# An antibody Fv against dihydroorotate dehydrogenase

The binder covered a patch of hydrophobic strand and loop residues on its target, bordered by helices bearing lysines and a glutamate. That target was a Bacillota dihydroorotate dehydrogenase, possibly just one domain of it. All structures and binding outcomes here were computed, not measured.

Target sequence: MNILIVGGDRLDNIKNKLNKCGINKVNHITGRKKGDKKIEIPKNTDVVLVLTDFIGHSMTEIIKKQSKKNHTLIMFSKRSWICIEENIKNIFID

Starting Fv: VH: EVQLVESGGGLVQPGRSLRLSCTASGFDFEYYSMDWVRQAPGKGLEWVAEIDNEFWDYHTEYAESVKGRFTISRDDSKSIVYLQMNSLRTEDTALYYCTRVFSEETPGGIRIGMDVWGKGTTVTVSS VL: DIQMTQSPSSVSASVGDRVTITCRASQSVFKLLNWYQQKPGKAPKLLIYKASTLQSGVPSRFSGSGSGTDFTLTISSLQPEDFASYFCQQSRSNRFTFGGGTKVEME

Backbone model:
């Protein structure tokens, strides 16, 4: 299963905990408002996780539009592991 | 009390139009995605259309069988969702349900399921 | 679109029986699978969402399991009010699709 995390600068703890749940394909976009890189959701992405505490409005709108165009599932969560774990396990992890 | 009340059904000839309305009460309508589901006599359930809330810019999707003929819309100030049905065919004959869809998260989380259903309004398309 | 294949199409059972209904998706829907109950002349009622979570007010004799493509609804001890049609529905896609339904009727 492939997750794209959008937002936050350092996610090592969250990535490690996702790996322990069996989610080993974790991509990350920092969500910097002024980044010059074209933002693209990777084609093999099963879900986009947007960290609402660490992302700008313009980046959020770009990701929302791409998720609808690509039919990619998108979730919004605070950065805390408790919130992320609850959402991910209830939908994606058996 | 959470309620959805459909209206606007009736008997019409093929090729004609109808507009269905669904009036919502008892909840904050503007935060929910709303769907139409139909059931032909003696048949199963068929999803027809969805309209998301303002967070998703009122994004819509349609079943392939109705795309181009049906239009879903909503008026959040009145708590009403509409289904404009044009170029009606005999196979559109069904009981049409309005449904409320709840999502996993706010704002704009994954659409999870249809937790409130109206009683439906009957559309009969016959010569 | 994601196709949902539901089986059996009908089952005859008696009060007290354990009833099992299966649903298969044409592609993974993760746990985004719901079950609805519909009694004759009534609107459908949500029983279970996200594969295994009971909706409020639903008796504990109902349970759901599965993830990915294969899902099961179980009624552990059928009651008279459980004679009805049951539908699975995926919510992985915004374009919802239903299984064909299973009619549970009195033997």
């Amino acid at each position: 299963m492939n997750i794209l995390i959008v937002g936050g600068d350092r996610l090592d703890n969250i990535k490690n905990k996702l790996n322990k749940c069996g989610i080993n394909k974790v991509n990350h976009i920092t969500g910097r408002k002024k980044g010059d890189k074209k933002i693209e959701i990777p084609k093999n992405t099963d879900v986009v996780l947007v960290l609402t505490d660490f992302i700008g409005h313009s980046m959020t709108e770009i990701i929302k539009k791409q998720s609808k165009k690509n039919h990619t599932l998108i979730m919004f969560s605070k950065r805390s592991w408790i919130c992320i774990e609850e959402n991910i396990k209830n939908i994606f992890i058996d | 009390e959470v309620q959805l009340v459909e209206s606007g059904g009736g008997l019409v000839q093929p090729g004609r139009s109808l507009r269905l309305s669904c009036t919502a009460s008892g909840f904050d309508f503007e935060y929910y995605s709303m769907d139409w589901v139909r059931q032909a006599p003696g048949k199963g359930l068929e999803w027809v259309a969805e309209i998301d809330n303002e967070f998703w810019d009122y994004h819509t999707e349609y079943a392939e069988s109705v795309k181009g003929r049906f239009t879903i819309s909503r008026d959040d100030s009145k708590s009403i969702v509409y289904l404009q049905m044009n170029s009606l065919r005999t196979e559109d004959t069904a009981l049409y349900y309005c449904t409320r869809v709840f999502s996993e998260e706010t704002p704009g989380g994954i659409r999870i399921g249809m937790d409130v259903w109206g009683k439906g309004t009957t559309v009969t398309v016959s010569s | 679109d994601i196709q949902m294949t539901q089986s059996p199409s009908s089952v005859s059972a008696s009060v007290g029986d354990r009833v099992t209904i299966t649903c298969r998706a044409s592609q993974s829907v993760f746990k985004l699978l719901n079950w609805y109950q519909q009694k004759p002349g009534k609107a459908p009622k949500l029983l279970i969402y996200k594969a295994s979570t009971l909706q409020s007010g639903v008796p504990s004799r109902f349970s759901g399991s599965g993830s990915g493509t294969d899902f099961t609804l179980t009624i552990s001890s059928l009651q008279p009010e459980d004679f009805a049609s049951y539908f699975c529905q995926q919510s992985r896609s915004n374009r919802f699709t239903f299984g064909g339904g299973t009619k549970v009727e009195m033997e």

Binder residues are marked VH or VL, and numbering is sequential along each chain rather than by an antibody scheme. Each variant was built on and compared with the reference, the best design up to that point.

## CDR-H3 and the neighbouring loops

The first variant combined VH E105R and G113A in CDR-H3. The glutamate had hydrogen-bonded to target N87, while the glycine had no steady contact. The predicted binding call was a gain, and both changes entered the reference. The arginine formed a salt bridge with target E86, though VL K31 lost a hydrogen bond to the target K89 backbone. Replacing an acid near another acid plausibly helped, but neither change was tested alone.

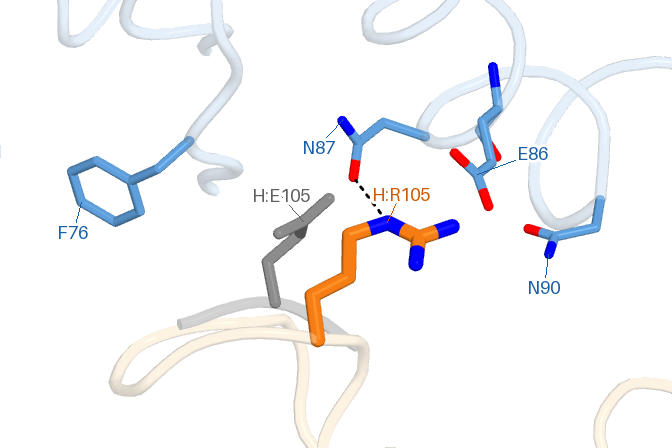
VH E105R near target E86 and N87, with the old side chain gray, the new one orange and target residues blue. Throughout, dashed lines are the polar contacts of just the one model drawn; the text counts only contacts that most of the models share.

VH R105N and VL L32I changed that bridging arginine and a CDR-L1 leucine lying against target L73 and I91. Afterwards, the binder was predicted to hold on more loosely than the reference. The asparagine only grazed the target, and the isoleucine kept target I91 but not L73. Either loss could have been responsible.

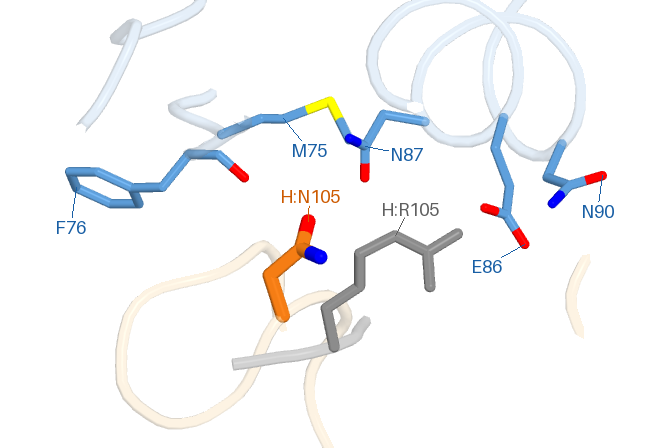
VH R105N beside target M75, F76, E86 and N87.

Next came VH F55V, VH G108A and VL R92E. The CDR-H2 phenylalanine had rested on target K64 and F76, the glycine had skimmed target I74 and F76, and the CDR-L3 arginine had leaned on target L73. The short version: likely far worse binding. No reliable bound arrangement emerged, so contacts could not explain it.

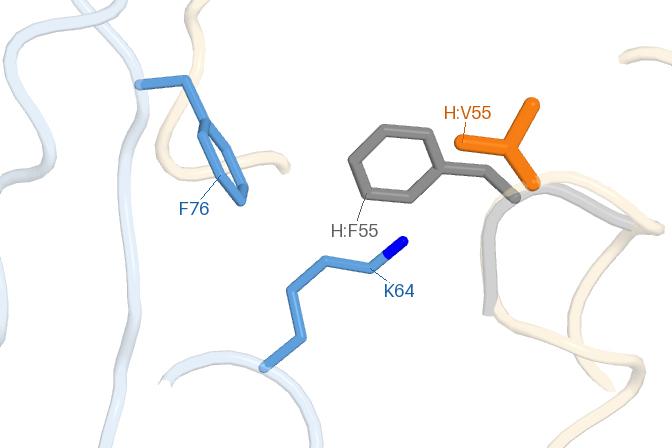
VH F55V laid onto the earlier design's pose, with target K64 and F76.

VH W56E and I110V altered a tryptophan nestled among target K64, K68, I74 and F76, and an isoleucine against target L73 and M75. I called this pair a predicted loser, by a wide margin. The complex was uncertain, though placing a carboxylate against hydrophobic residues may have been costly.

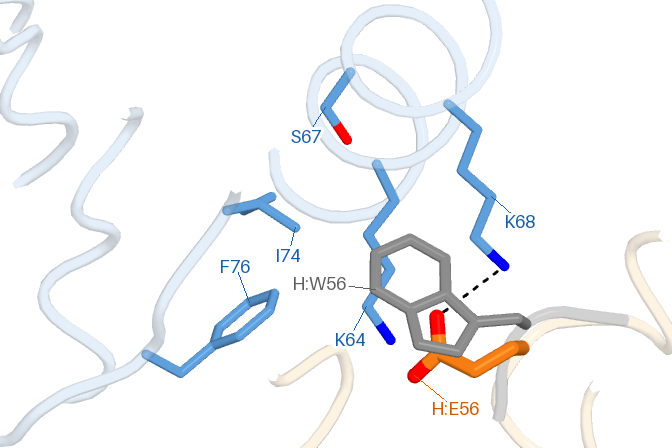
VH W56E among target K64, K68, I74 and F76.

## Around target L73 and I91

VH E104V and VL R92Y replaced residues touching target I91 and L73, respectively. In terms of predicted binding, this was a large step backward. The valine hardly reached the target. The tyrosine kept target L73 and hydrogen-bonded to the target D46 backbone, but VL F30 lost its own contact with target L73. Poorer packing may have outweighed the added bond.

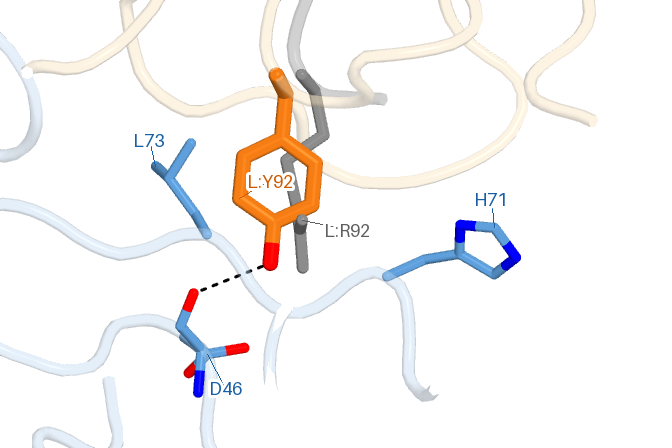
VL R92Y with target D46, H71 and L73.

VL F30N and L32V shrank two CDR-L1 residues. The phenylalanine had spanned target M1, D46, L73 and F92, and the leucine target L73 and I91. In this variant, the modelled hold was much weaker. The binder could not be placed with confidence, but smaller side chains would presumably cover this hydrophobic patch less well.

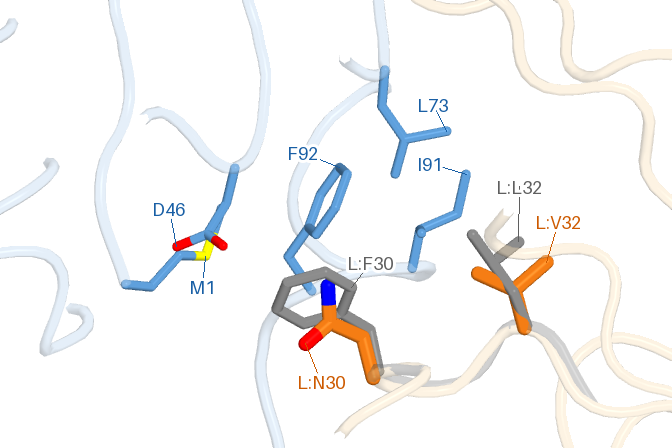
VL F30N and L32V laid onto the earlier design's pose, with target M1, D46, L73, I91 and F92.

## Target F76 and the helices

VH R105V, G108S and A113G changed the partner of target E86, the glycine skimming target I74 and F76, and an alanine without steady contacts. The computed binding call was essentially no change, and the reference stayed. The salt bridge disappeared, while the serine settled against target F76. Either the new contact compensated, or the bridge itself was worth little.

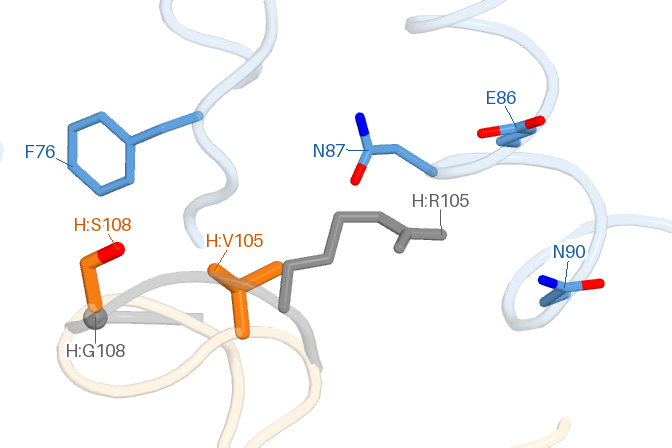
VH R105V and G108S with target F76, E86 and N87.

VH F55D replaced the ring on target K64 and F76, and VL N94Q lengthened a residue just brushing target K68. After these changes, the binder was expected to hold about as tightly as the reference, and neither was kept. The aspartate lost the packing but retained a backbone hydrogen bond to target K64. The glutamine made only glancing contacts, and VH E61 gained a hydrogen bond to target H71. The ring seemed dispensable here, perhaps because an acid suited the nearby lysines.

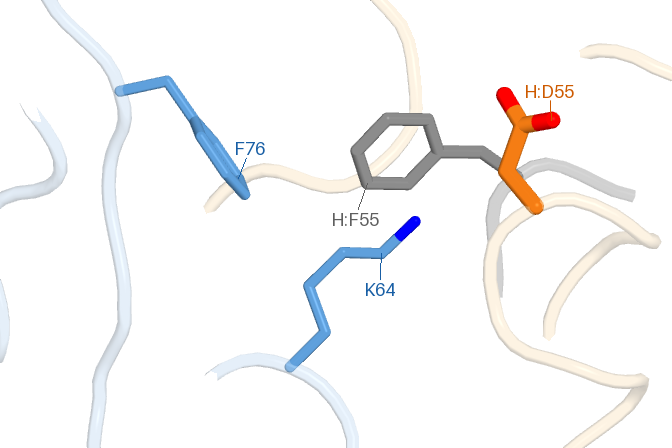
VH F55D beside target K64 and F76.

VH D52W and H59D changed two CDR-H2 partners of target K68, the first salt-bridged to it and the second pressed against it. In short, predicted binding was worse. Both new residues lay against the lysine, and the salt bridge moved to VH D59. The acid's placement may have mattered, or the tryptophan may have fitted poorly.

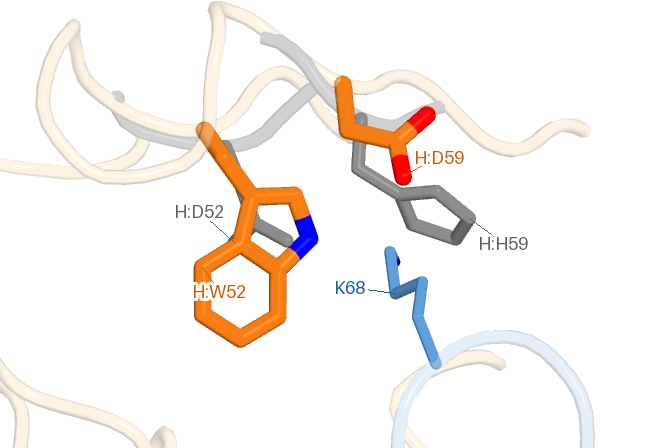
VH H59D and D52W around target K68.

## The hydrophobic patch and target H71

VL L32F and R92L changed two residues that shared target L73, with the leucine also reaching target I91. I called the pair a heavy loser for predicted binding. No dependable pose was available to show why, although greater hydrophobicity evidently did not suffice.

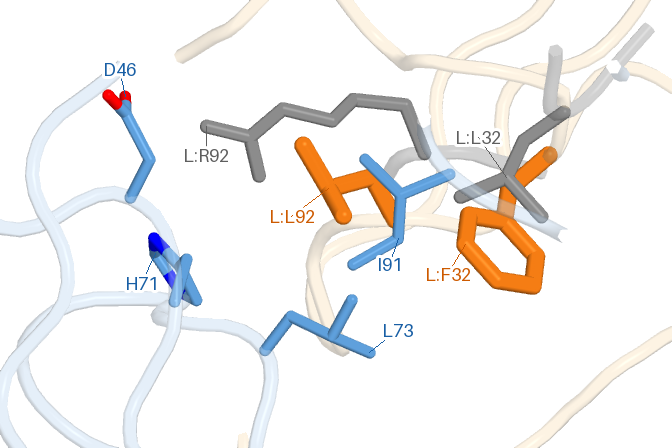
VL R92L and L32F with target D46, H71, L73 and I91.

VH G108R and VL F30K put positive charges in place of the glycine near target F76 and the ring spanning target M1, D46, L73 and F92. For computed binding, this was a long step backward. The bound geometry was uncertain, but a flexible, charged lysine would probably substitute poorly for that ring.

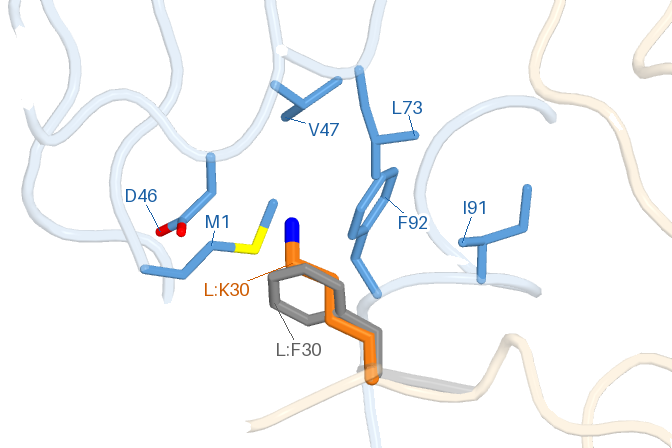
VL F30K laid onto the earlier design's pose, with target M1, D46, L73 and F92.

VH E104L and VL R95S replaced the glutamate on target I91 and a CDR-L3 arginine with no stable contact. In this variant, the predicted hold was stronger, and it became the reference. The leucine touched target N87 as well as I91, while the serine grazed target H71. VH E61 now packed against and hydrogen-bonded to that histidine, and VL R92 bonded to its backbone. The leucine may have helped, or removing the bulky arginine may have let its neighbours close in.

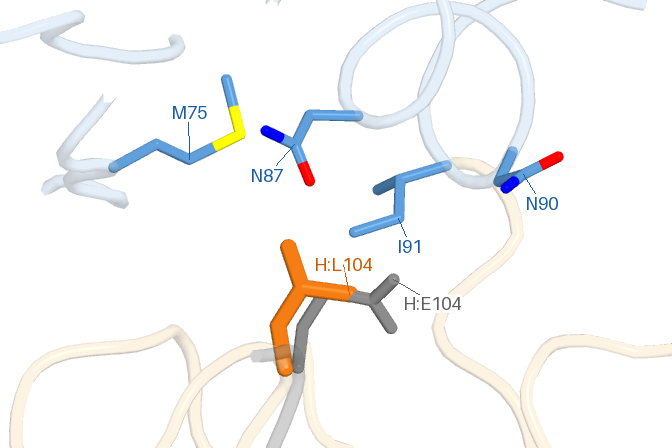
VH E104L with target M75, N87, N90 and I91.

VH I110P and VL S93D changed the isoleucine on target L73 and M75 and a serine then hydrogen-bonded to target H71. The predicted call was a loss. The proline preserved the packing, but the aspartate lost the hydrogen bond, and VH E61 also let go of the histidine. New contacts from VH L104 and VL K50 to target N90 apparently did not compensate.

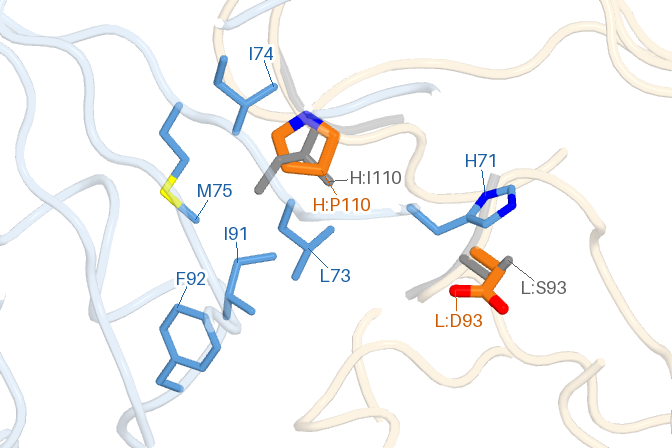
VH I110P and VL S93D with target H71, L73 and M75.

## The CDR-H2 aromatics

VH W56F, L104E and T106G came together. The tryptophan had touched target K64, K68, I74 and F76, the leucine target N87 and I91, and the threonine nothing consistently. I called this a predicted winner, and all three changes joined the reference, restoring the original VH E104.

The phenylalanine gave up target F76, and the glutamate target N87. Meanwhile VL R92 formed a salt bridge with target D46, and VL N94 bonded to the target K68 backbone and settled against target H71. A smaller ring or a more flexible CDR-H3 may have let VL seat better.

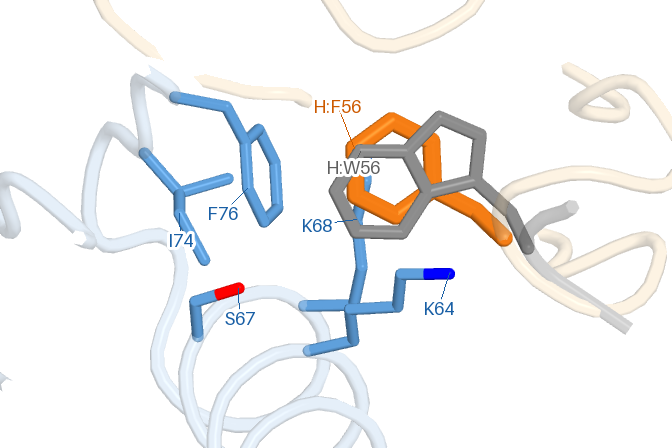
VH W56F among target K64, K68, I74 and F76.

VH F55I and VL L32M changed the ring on target K64 and F76 and the leucine on target L73 and I91. In terms of modelled binding, this was a major step backward. The methionine kept both contacts, but VL F30 lost target L73. Neither VH I55 nor VH F56 packed against target K64, and VH E61 no longer packed against target H71. These losses perhaps outweighed VH F56 reaching target F76 and a new salt bridge from VH D57 to target K64.

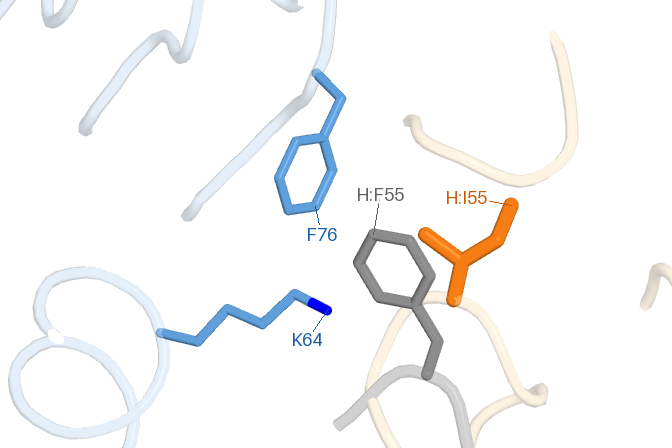
VH F55I beside target K64 and F76.

VH F56V, VL F30Y and VL S93D altered the ring on target K64, K68 and I74, the ring over target L73 and F92, and the serine bonded to target H71. This variant's expected hold was far weaker. Without a trustworthy pose, the cause remained unresolved.

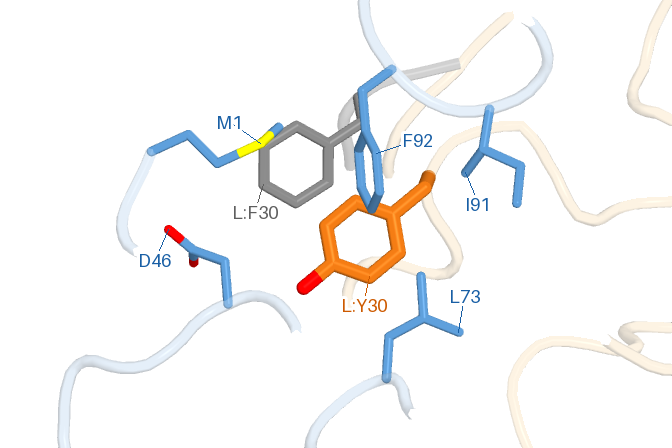
VL F30Y with target M1, D46, L73 and F92.

VH F55L and VL R92I replaced the ring on target K64 and F76 and the arginine paired with target D46. The computed call was a large loss. The binder's placement was unclear, but isoleucine cannot form a salt bridge, which may have contributed.

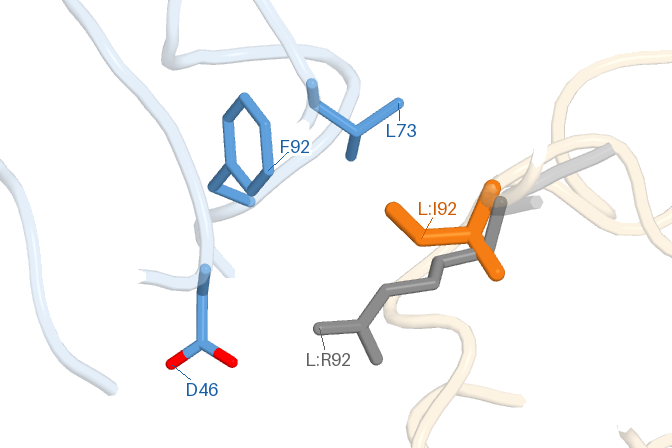
VL R92I laid onto the earlier design's pose, with target D46, L73 and F92.

VH F56W, R105I and A113G changed the ring on target K64, K68 and I74, the arginine paired with target E86, and the alanine lacking steady contacts. Afterwards, the binder was predicted to hold far more loosely. The tryptophan regained target F76, while the isoleucine and glycine made no lasting contact. The missing salt bridge may have mattered, but the VH R105V variant had tolerated that loss, so the contacts did not explain the size of the drop.

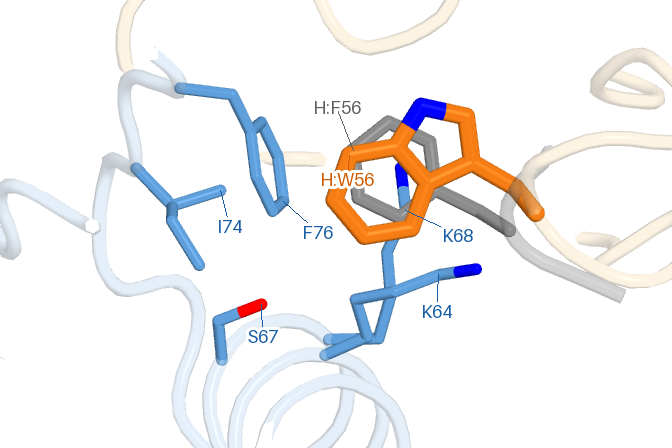
VH F56W among target K64, K68, I74 and F76.

## What this surface wants

The best design carried VH W56F, E105R, T106G and G113A with VL R95S. It was predicted to bind far better than the start, through a confidently modelled interface.

Final Fv: VH: EVQLVESGGGLVQPGRSLRLSCTASGFDFEYYSMDWVRQAPGKGLEWVAEIDNEFFDYHTEYAESVKGRFTISRDDSKSIVYLQMNSLRTEDTALYYCTRVFSERGPGGIRIAMDVWGKGTTVTVSS VL: DIQMTQSPSSVSASVGDRVTITCRASQSVFKLLNWYQQKPGKAPKLLIYKASTLQSGVPSRFSGSGSGTDFTLTISSLQPEDFASYFCQQSRSNSFTFGGGTKVEME

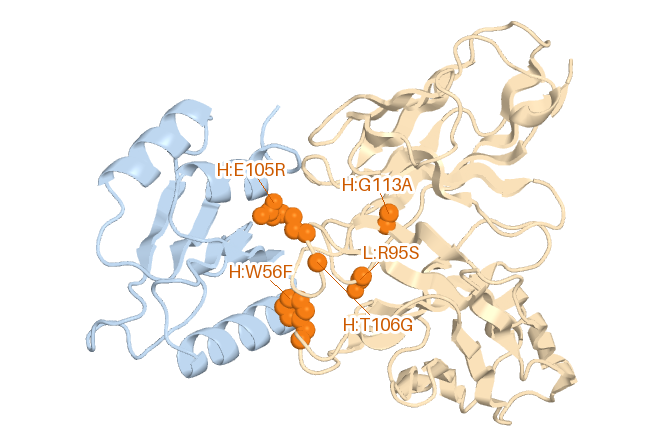
The final complex, with the target pale blue, the binder pale orange and side chains that differ from the start as orange spheres.

The predictions favored hydrophobic cover over target L73, M75, I91 and F92, supplied by VL F30, VL L32 and VH I110. They also favored an aromatic at VH 56 against target K64, K68 and I74, with phenylalanine in the best design.

Around that core, the favored design paired charges: VH D52 with target K68, VL R92 with target D46 and, less clearly needed, VH R105 with target E86. Polar VH E61, VL S93 and VL N94 gathered around target H71, with a small serine at VL 95, while VL K31 bonded to the target backbone at I91 and I93.

The predictions argued against replacing VL F30, L32 or R92, even with similar side chains. They also disfavored variants with a non-aromatic at VH 56, an aliphatic at VH 55, aspartate at VL 93, or tryptophan at VH 52 with its acid moved to VH 59. Because every variant combined changes, these preferences remained inferences about the individual positions.